User: The target is a bacterial four helix bundle protein: MGHKGFKDLAVWQKAKDLAVSIYRISNSEMKSVDFGLRDQVRRSAVSVASNLAEGDERDTDKESVRYFFIAKGSVAELRTQLQIAHESGYLNGTMYETLEKEYSTLGKRIGKLIQARRTSPRL

The starting design is an 81-residue minibinder: MSREERIQEISEELSKGFRELRAKMVKDEDYDDDAFDAVGEAGIKLYRENIDNPNFTPEKALEAAAKAVAEVLRKRKEARQ

Predicted starting complex, target first:
């Protein structure tokens, strides 16, 4: 069903690659077994990718926009979680700045996708 | 309460606020990115004010996070009317 569909979506490809990076980075930087912030960043990163995939699978642009908006909200949540991780000493400045730039850019790209779906409905 | 536990409590309450905001915006079909950013800013302020406060308690974290989210929702409603 969605094998060639959402996997060809550039924002999904980027969200998936960033989620893999989040797992890798949080495994090395946030090692505490009971550190819930690590689980939260992982959940938010996956939520971005999964909601982009779900939105691309919807039959109507209205439903697609709904899921893309959820994905955009997960980007904002994740950016907040990453800043807390950095300011608390669990994410070094270079890693934080790289991830912040990547997710900020991704959020803007999702916003453009939403705008495109609202102004040029897909059929 | 350890520093990690404080971080966890603050971030859990903020995550809950983001979920509630998303659900409300989807339900109302009233999408506003600025509200997400405002909750994020409030969350960072909450973290900075409380992480080294010896009187910090989970009850204060919950109360402060709920207040921050409510204020964001109030301002958003006023700005969009």
């Amino acid at each position: 069903m969605g094998h060639k569909g959402f996997k060809d979506l550039a924002v999904w490809q980027k969200a998936k690659d960033l989620a893999v990076s989040i797992y890798r980075i949080s495994n090395s930087e946030m090692k505490s077994v009971d550190f819930g912030l690590r689980d939260q960043v992982r959940r938010s990163a996956v939520s971005v990718a999964s909601n982009l995939a779900e939105g691309d699978e919807r039959d109507t642009d209205k439903e697609s926009v709904r899921y893309f908006f959820i994905a955009k909200g997960s980007v904002a949540e994740l950016r907040t979680q990453l800043q807390i991780a950095h300011e608390s000493g669990y994410l070094n400045g270079t890693m934080y700045e790289t991830l912040e730039k990547e997710y900020s850019t991704l959020g803007k790209r999702i916003g453009k996708l939403i705008q495109a779906r609202r102004t040029s409905p897909r059929l | 309460m350890s520093r990690e536990e404080r971080i966890q409590e603050i971030s859990e309450e903020l995550s809950k606020g983001f979920r509630e905001l998303r659900a409300k915006m989807v339900k109302d079909e009233d999408y506003d990115d600025d509200a997400f950013d405002a909750v994020g800013e409030a969350g960072i302020k909450l973290y900075r004010e409380n992480i080294d406060n010896p009187n910090f308690t989970p009850e204060k974290a919950l109360e402060a996070a709920a207040k921050a989210v409510a204020e964001v929702l109030r301002k958003r409603k006023e700005a969009r009317q």

Where do they meet?

Expert: Two binder helices and their connecting loop lie along the target's helices, from target Gly36 and Ser88 at one end, past Gly73 and Ala76, to Phe69 and Arg118 at the other. All structures and outcomes here are computed predictions, with no binding measured.

User: Call the best design so far the reference. What do binder mutations Ile7→Lys and Asp33→Lys do?

Expert: Ile7 touches target Phe35 and Ser88, and Asp33 forms a salt bridge with target Lys72. The variant is a far poorer predicted binder. It has no reliable placement, though burying a charge or facing Lys72 with another lysine could be responsible.

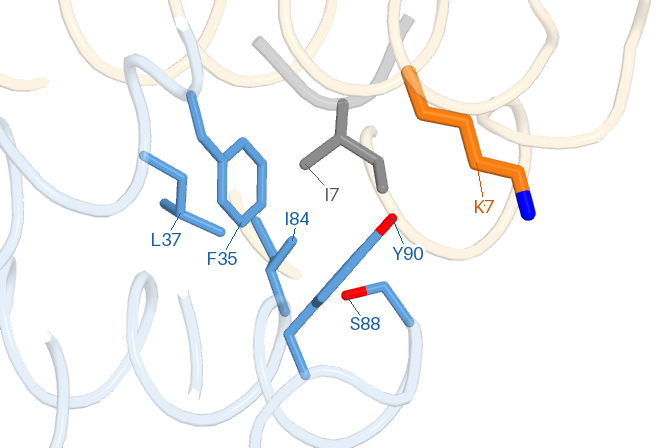
Ile7→Lys overlaid on the earlier pose near target Phe35 and Ser88, with the old side chain gray, the new orange and target residues blue. These views use one predicted model apiece and draw its polar contacts as dashes; the text follows the consensus of the predictions, so the two can differ.

User: And Phe18→Ile with Leu46→Ile?

Expert: Phe18 rests against target Ala76, Glu77 and Thr80, while Leu46 makes no lasting contact. The pair is predicted to stabilize the complex and becomes the reference. Ile18 keeps Ala76 and Glu77, and binder Arg19 and Arg22 gain contacts. A smaller side chain may let the helix settle, but neither mutation is tested alone.

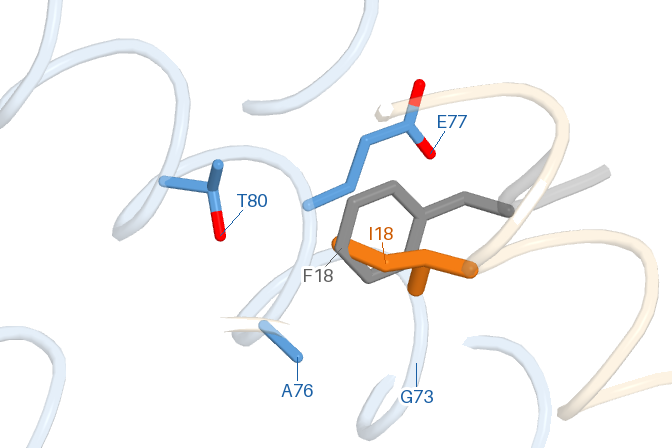
Phe18→Ile beside target Ala76, Glu77 and Thr80.

User: What about Ile18→Ser with Asp33→Lys?

Expert: Ile18 touches target Ala76 and Glu77, and Asp33 pairs with target Lys72. This is a poorer predicted binder. Neither replacement holds a contact, so lost packing and the lost salt bridge may both contribute.

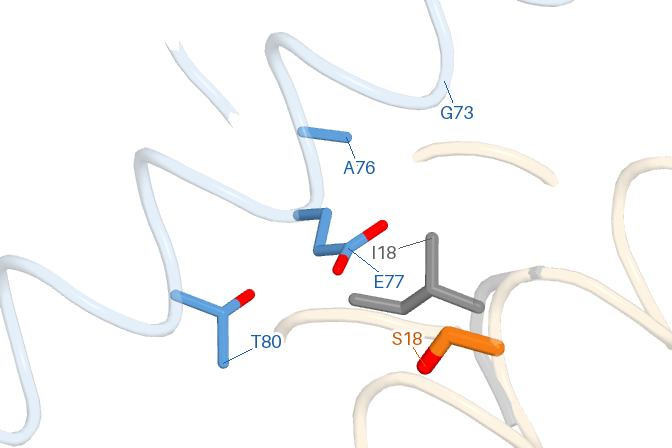
Ile18→Ser near target Ala76 and Glu77.

User: Ile44→Met?

Expert: Ile44 leans on target Gln83. Predicted binding is about the same, so the reference stays. Methionine also reaches target Ile84, apparently to little effect.

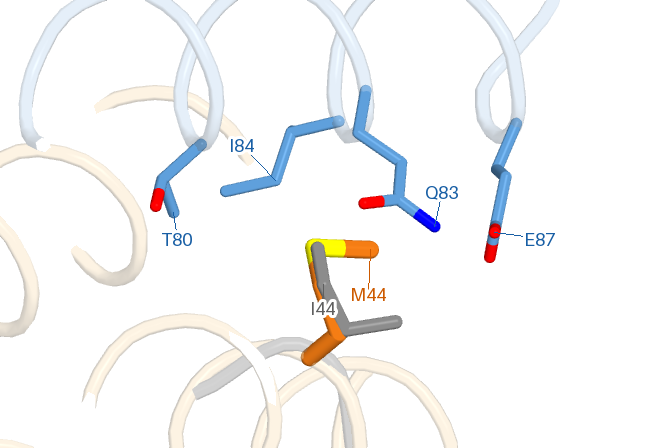
Ile44→Met beside target Gln83 and Ile84.

User: How does Glu12→Gln fare?

Expert: Glu12 only grazes target Gln40 and Arg43. The complex's predicted stability hardly changes, and the mutation is not kept. Glutamine still brushes Gln40, suggesting the charge matters little in this design.

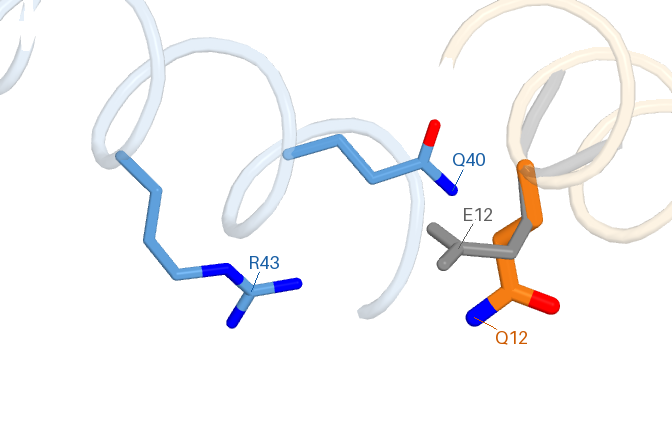
Glu12→Gln near target Gln40 and Arg43.

User: And a round with Glu29→Trp and Tyr47→Asp?

Expert: Glu29, in the loop, forms a salt bridge with target Lys62 and a backbone hydrogen bond to target Arg118. Tyr47, on the second helix, touches target Ile84. Together the mutations are predicted to destabilize the complex greatly. Trp29 trades the salt bridge for packing, and Asp47 trades Ile84 for a hydrogen bond to target Ser88. Either exchange could be costly.

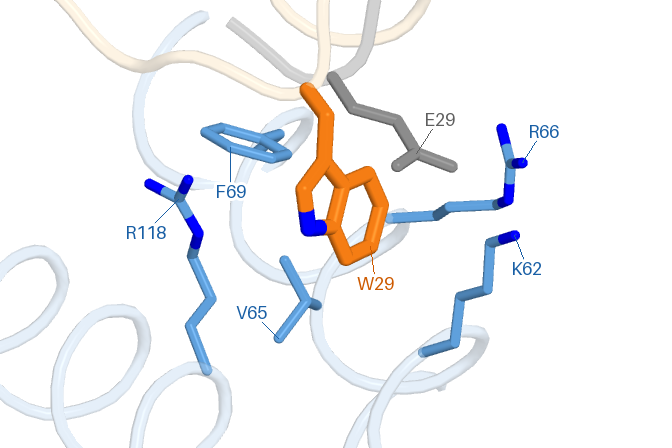
Glu29→Trp among target Lys62, Val65, Arg66 and Arg118.

User: What does Glu29→Trp do alone?

Expert: Replacing just this partner of target Lys62 gives a poorer predicted binder. Tryptophan lies against target Lys62 and Val65, which probably cannot make up for the charge pair. The milder loss suggests Tyr47→Asp added harm in the previous round.

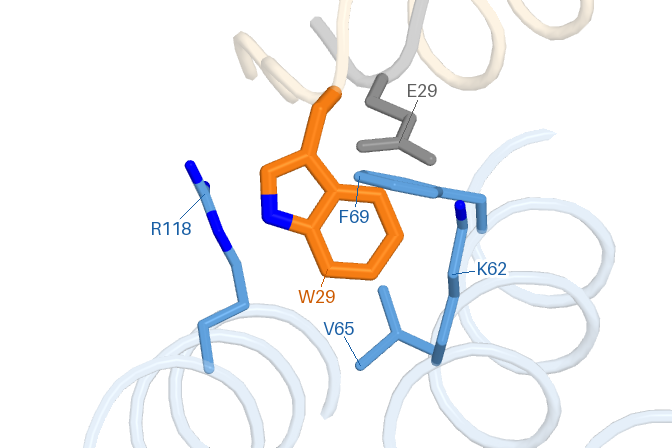
Glu29→Trp beside target Lys62 and Val65.

User: Arg22→Phe?

Expert: Arg22, on the first helix, touches target Phe69 and Ile70 and hydrogen bonds to Ser74 and the Ile70 backbone. The variant is a better predicted binder and becomes the reference. Phe22 covers target Phe69, Lys72, Gly73 and Ala76, while binder Phe36 gains target Val75 and Arg79. The small glycine and alanine probably leave a shallow surface that suits a flat ring.

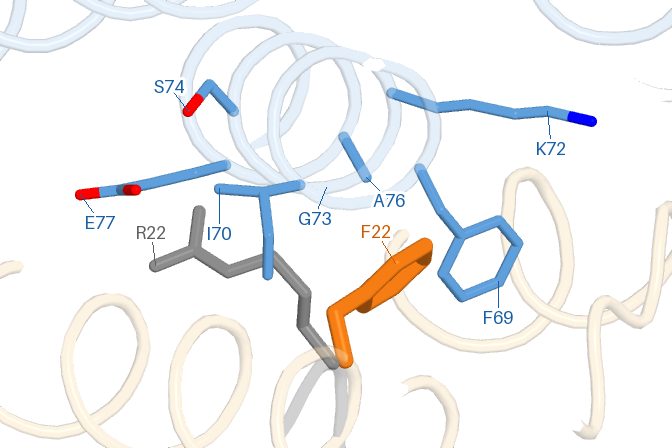
Arg22→Phe beside target Phe69, Lys72, Gly73 and Ala76.

User: What happens with Gln8→Ser?

Expert: Gln8 sits against target Gly36, and its backbone bonds to target Gln40. The mutation is predicted to destabilize the complex strongly. Serine keeps both contacts and adds hydrogen bonds to the target backbone, so the local contacts don't explain the loss.

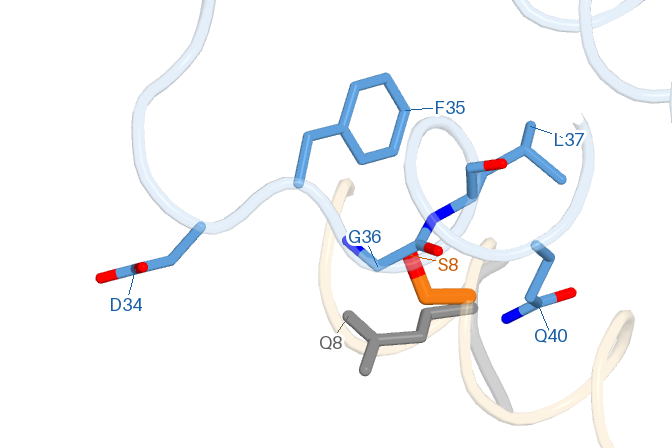
Gln8→Ser near target Gly36, Leu37 and Gln40.

User: And Val26→Ala?

Expert: Val26, late in the first helix, nestles among target Arg66, Phe69 and Ile70. Alanine makes a much poorer predicted binder. It reaches only Phe69, so valine's branches likely fill space that a lone methyl leaves empty.

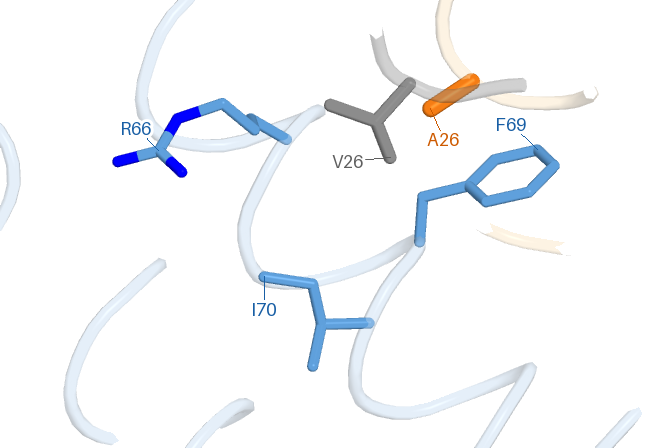
Val26→Ala among target Arg66, Phe69 and Ile70.

User: Gln8→Thr together with Ile44→Ser?

Expert: Gln8 meets target Gly36 and Gln40, and Ile44 meets target Gln83. The pair is predicted to destabilize the complex. Both replacements keep those partners and add hydrogen bonds, but binder Ile7 and Val26 lose some packing, which may outweigh the gains.

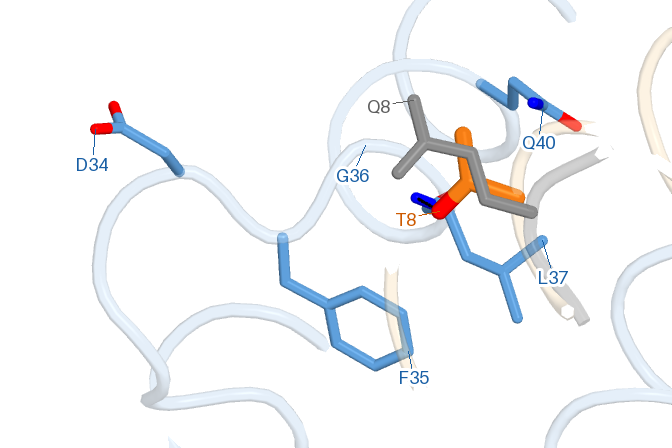
Gln8→Thr near target Gly36, Leu37 and Gln40.

User: What about Tyr31→Leu in the loop?

Expert: Tyr31 lies against target Val65, Phe69 and Arg118. The result is a far poorer predicted binder. Leucine packs only against Phe69, with a backbone bond to Arg118, and binder Phe22 loses contacts too. Tyrosine's reach may help seat this whole region.

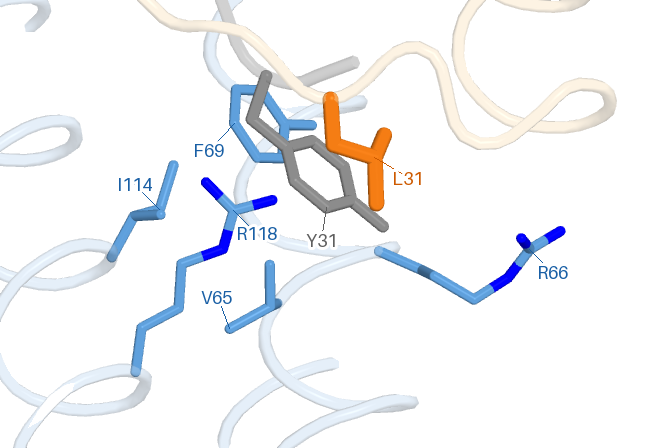
Tyr31→Leu among target Val65, Phe69 and Arg118.

User: Ala23→Ser?

Expert: Ala23 just skims target Ile70. Serine is predicted to destabilize the complex greatly. It holds no target contact, and packing shifts at binder Phe22 and Val26. Serine's lower helix preference may contribute, but the contacts leave so large an effect unexplained.

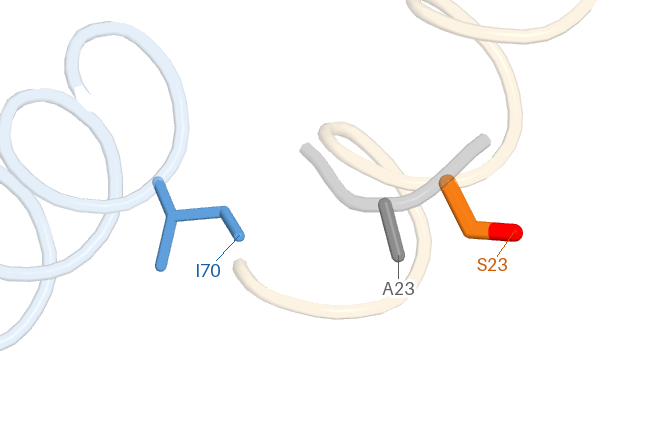
Ala23→Ser near target Ile70.

User: How does Phe36→Met do?

Expert: From the second helix, Phe36 spans target Lys72, Val75, Ala76, Arg79 and Gly107. Methionine yields a poorer predicted binder. Only the Ala76 contact survives, suggesting a thin, flexible chain cannot cover the ring's patch.

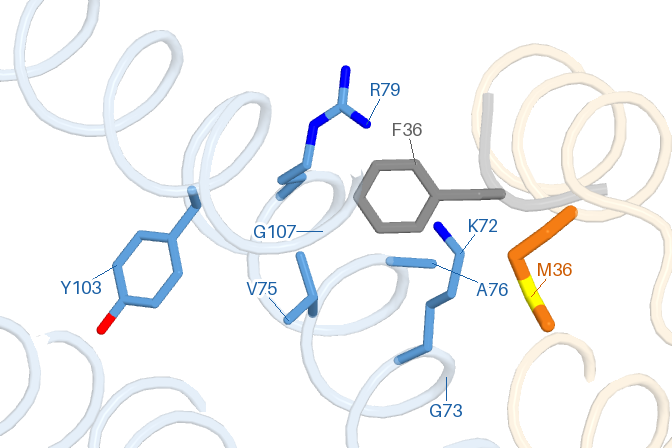
Phe36→Met among target Lys72, Val75, Ala76 and Arg79.

User: And Ser11→Tyr with Asp30→Tyr?

Expert: Ser11 hydrogen bonds to target Gln40, while Asp30 scarcely meets target Phe69. This round gives a much poorer predicted binder. Tyr11 contacts target Leu37, Gln40, Gln81 and Ile84, Tyr30 finds no steady partner, and binder Phe22 and Met25 leave Phe69. Bulk at position 11 may lever the helix away, though the loop mutation could also matter.

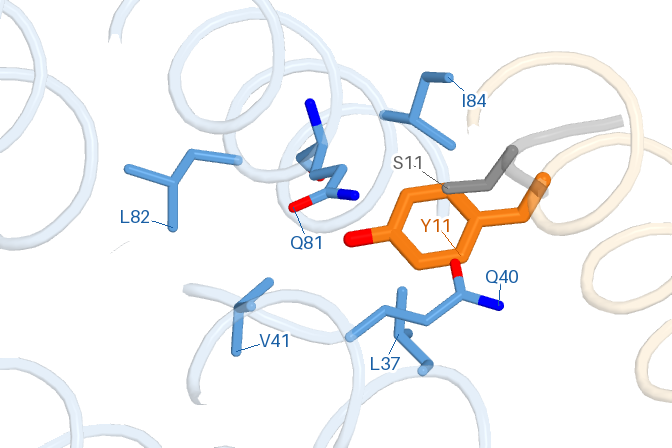
Ser11→Tyr among target Leu37, Gln40, Gln81 and Ile84.

User: Tyr31→Phe?

Expert: This removes the hydroxyl from the ring touching target Val65, Phe69 and Arg118. It is predicted to destabilize the complex severely. Phenylalanine meets target Phe69 and Lys72 but, like leucine, loses the packing against Val65 and Arg118. The hydroxyl may help position the ring.

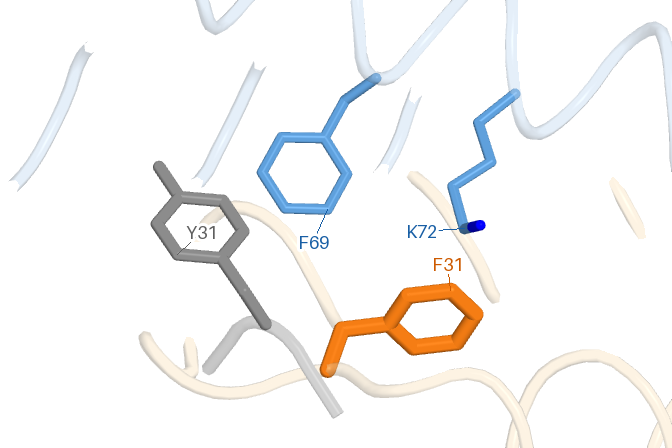
Tyr31→Phe near target Phe69 and Lys72, with the old binder overlaid on the new pose.

User: What about Ile7→Tyr?

Expert: Ile7 rests on target Ser88 in the reference. Tyrosine makes a far poorer predicted binder. No trustworthy pose emerges, as in the round with lysine here, so this spot may need a compact nonpolar side chain.

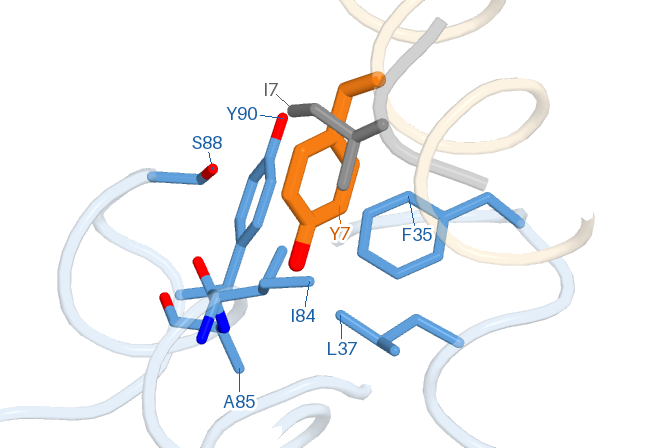
Ile7→Tyr near target Phe35, Ile84 and Ser88.

User: Tyr31→Ser with Phe36→Trp?

Expert: Tyr31 covers target Val65, Phe69 and Arg118, and Phe36 the patch around target Ala76. The combination is predicted to destabilize the complex markedly. Ser31 retains only Phe69, and Trp36 touches just target Gly73 and Ala76. One may be too small and the other too bulky, but their effects aren't separated.

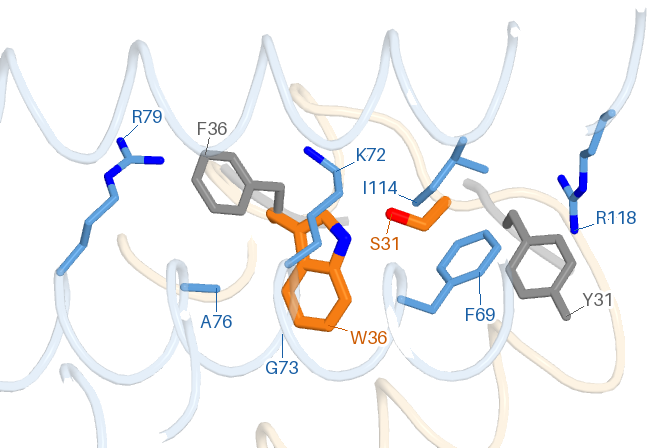
Phe36→Trp and Tyr31→Ser near target Phe69, Gly73, Ala76 and Arg118.

User: And Tyr47→Thr with Arg48→Ile?

Expert: Tyr47 contacts target Ile84, and Arg48 forms a salt bridge with target Glu87. The variant is a much poorer predicted binder. Thr47 touches target Gln83 and Ile84, while Ile48 meets Glu87 without balancing its charge. Losing the salt bridge, the ring or both is the likely cause.

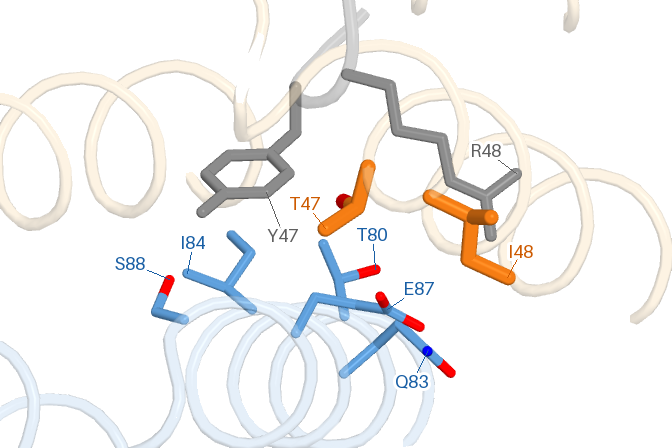
Tyr47→Thr and Arg48→Ile beside target Gln83, Ile84 and Glu87.

User: Which design is best overall?

Expert: The one carrying Phe18→Ile, Leu46→Ile and Arg22→Phe, a far better predicted binder than the start: MSREERIQEISEELSKGIRELFAKMVKDEDYDDDAFDAVGEAGIKIYRENIDNPNFTPEKALEAAAKAVAEVLRKRKEARQ

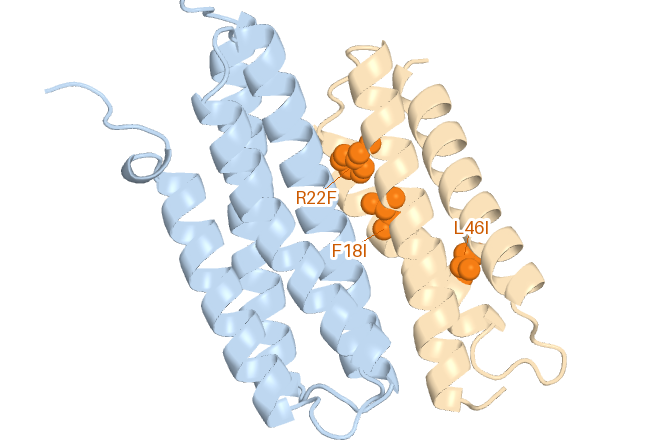
The final complex, with the target pale blue, the binder pale orange and side chains changed from the start as orange spheres.

User: What does this target want from a binder?

Expert: The predictions favor closely fitted packing: binder rings Phe22 and Phe36 over the surface around target Gly73 and Ala76, with binder Val26 and Tyr31 around target Phe69. Along the binder's first helix they favor compact, nonpolar Ile7 and Ile18, glutamine at 8, alanine at 23 and probably a small residue at 11.

They also favor paired charges, with binder Glu29, Asp33 and Arg48 facing target Lys62, Lys72 and Glu87 respectively, though only Glu29 is tested alone. They argue against breaking those pairs, trimming Val26, Tyr31 or Phe36, or placing large rings at positions 7 and 11. Extra contacts alone do not ensure a better predicted binder.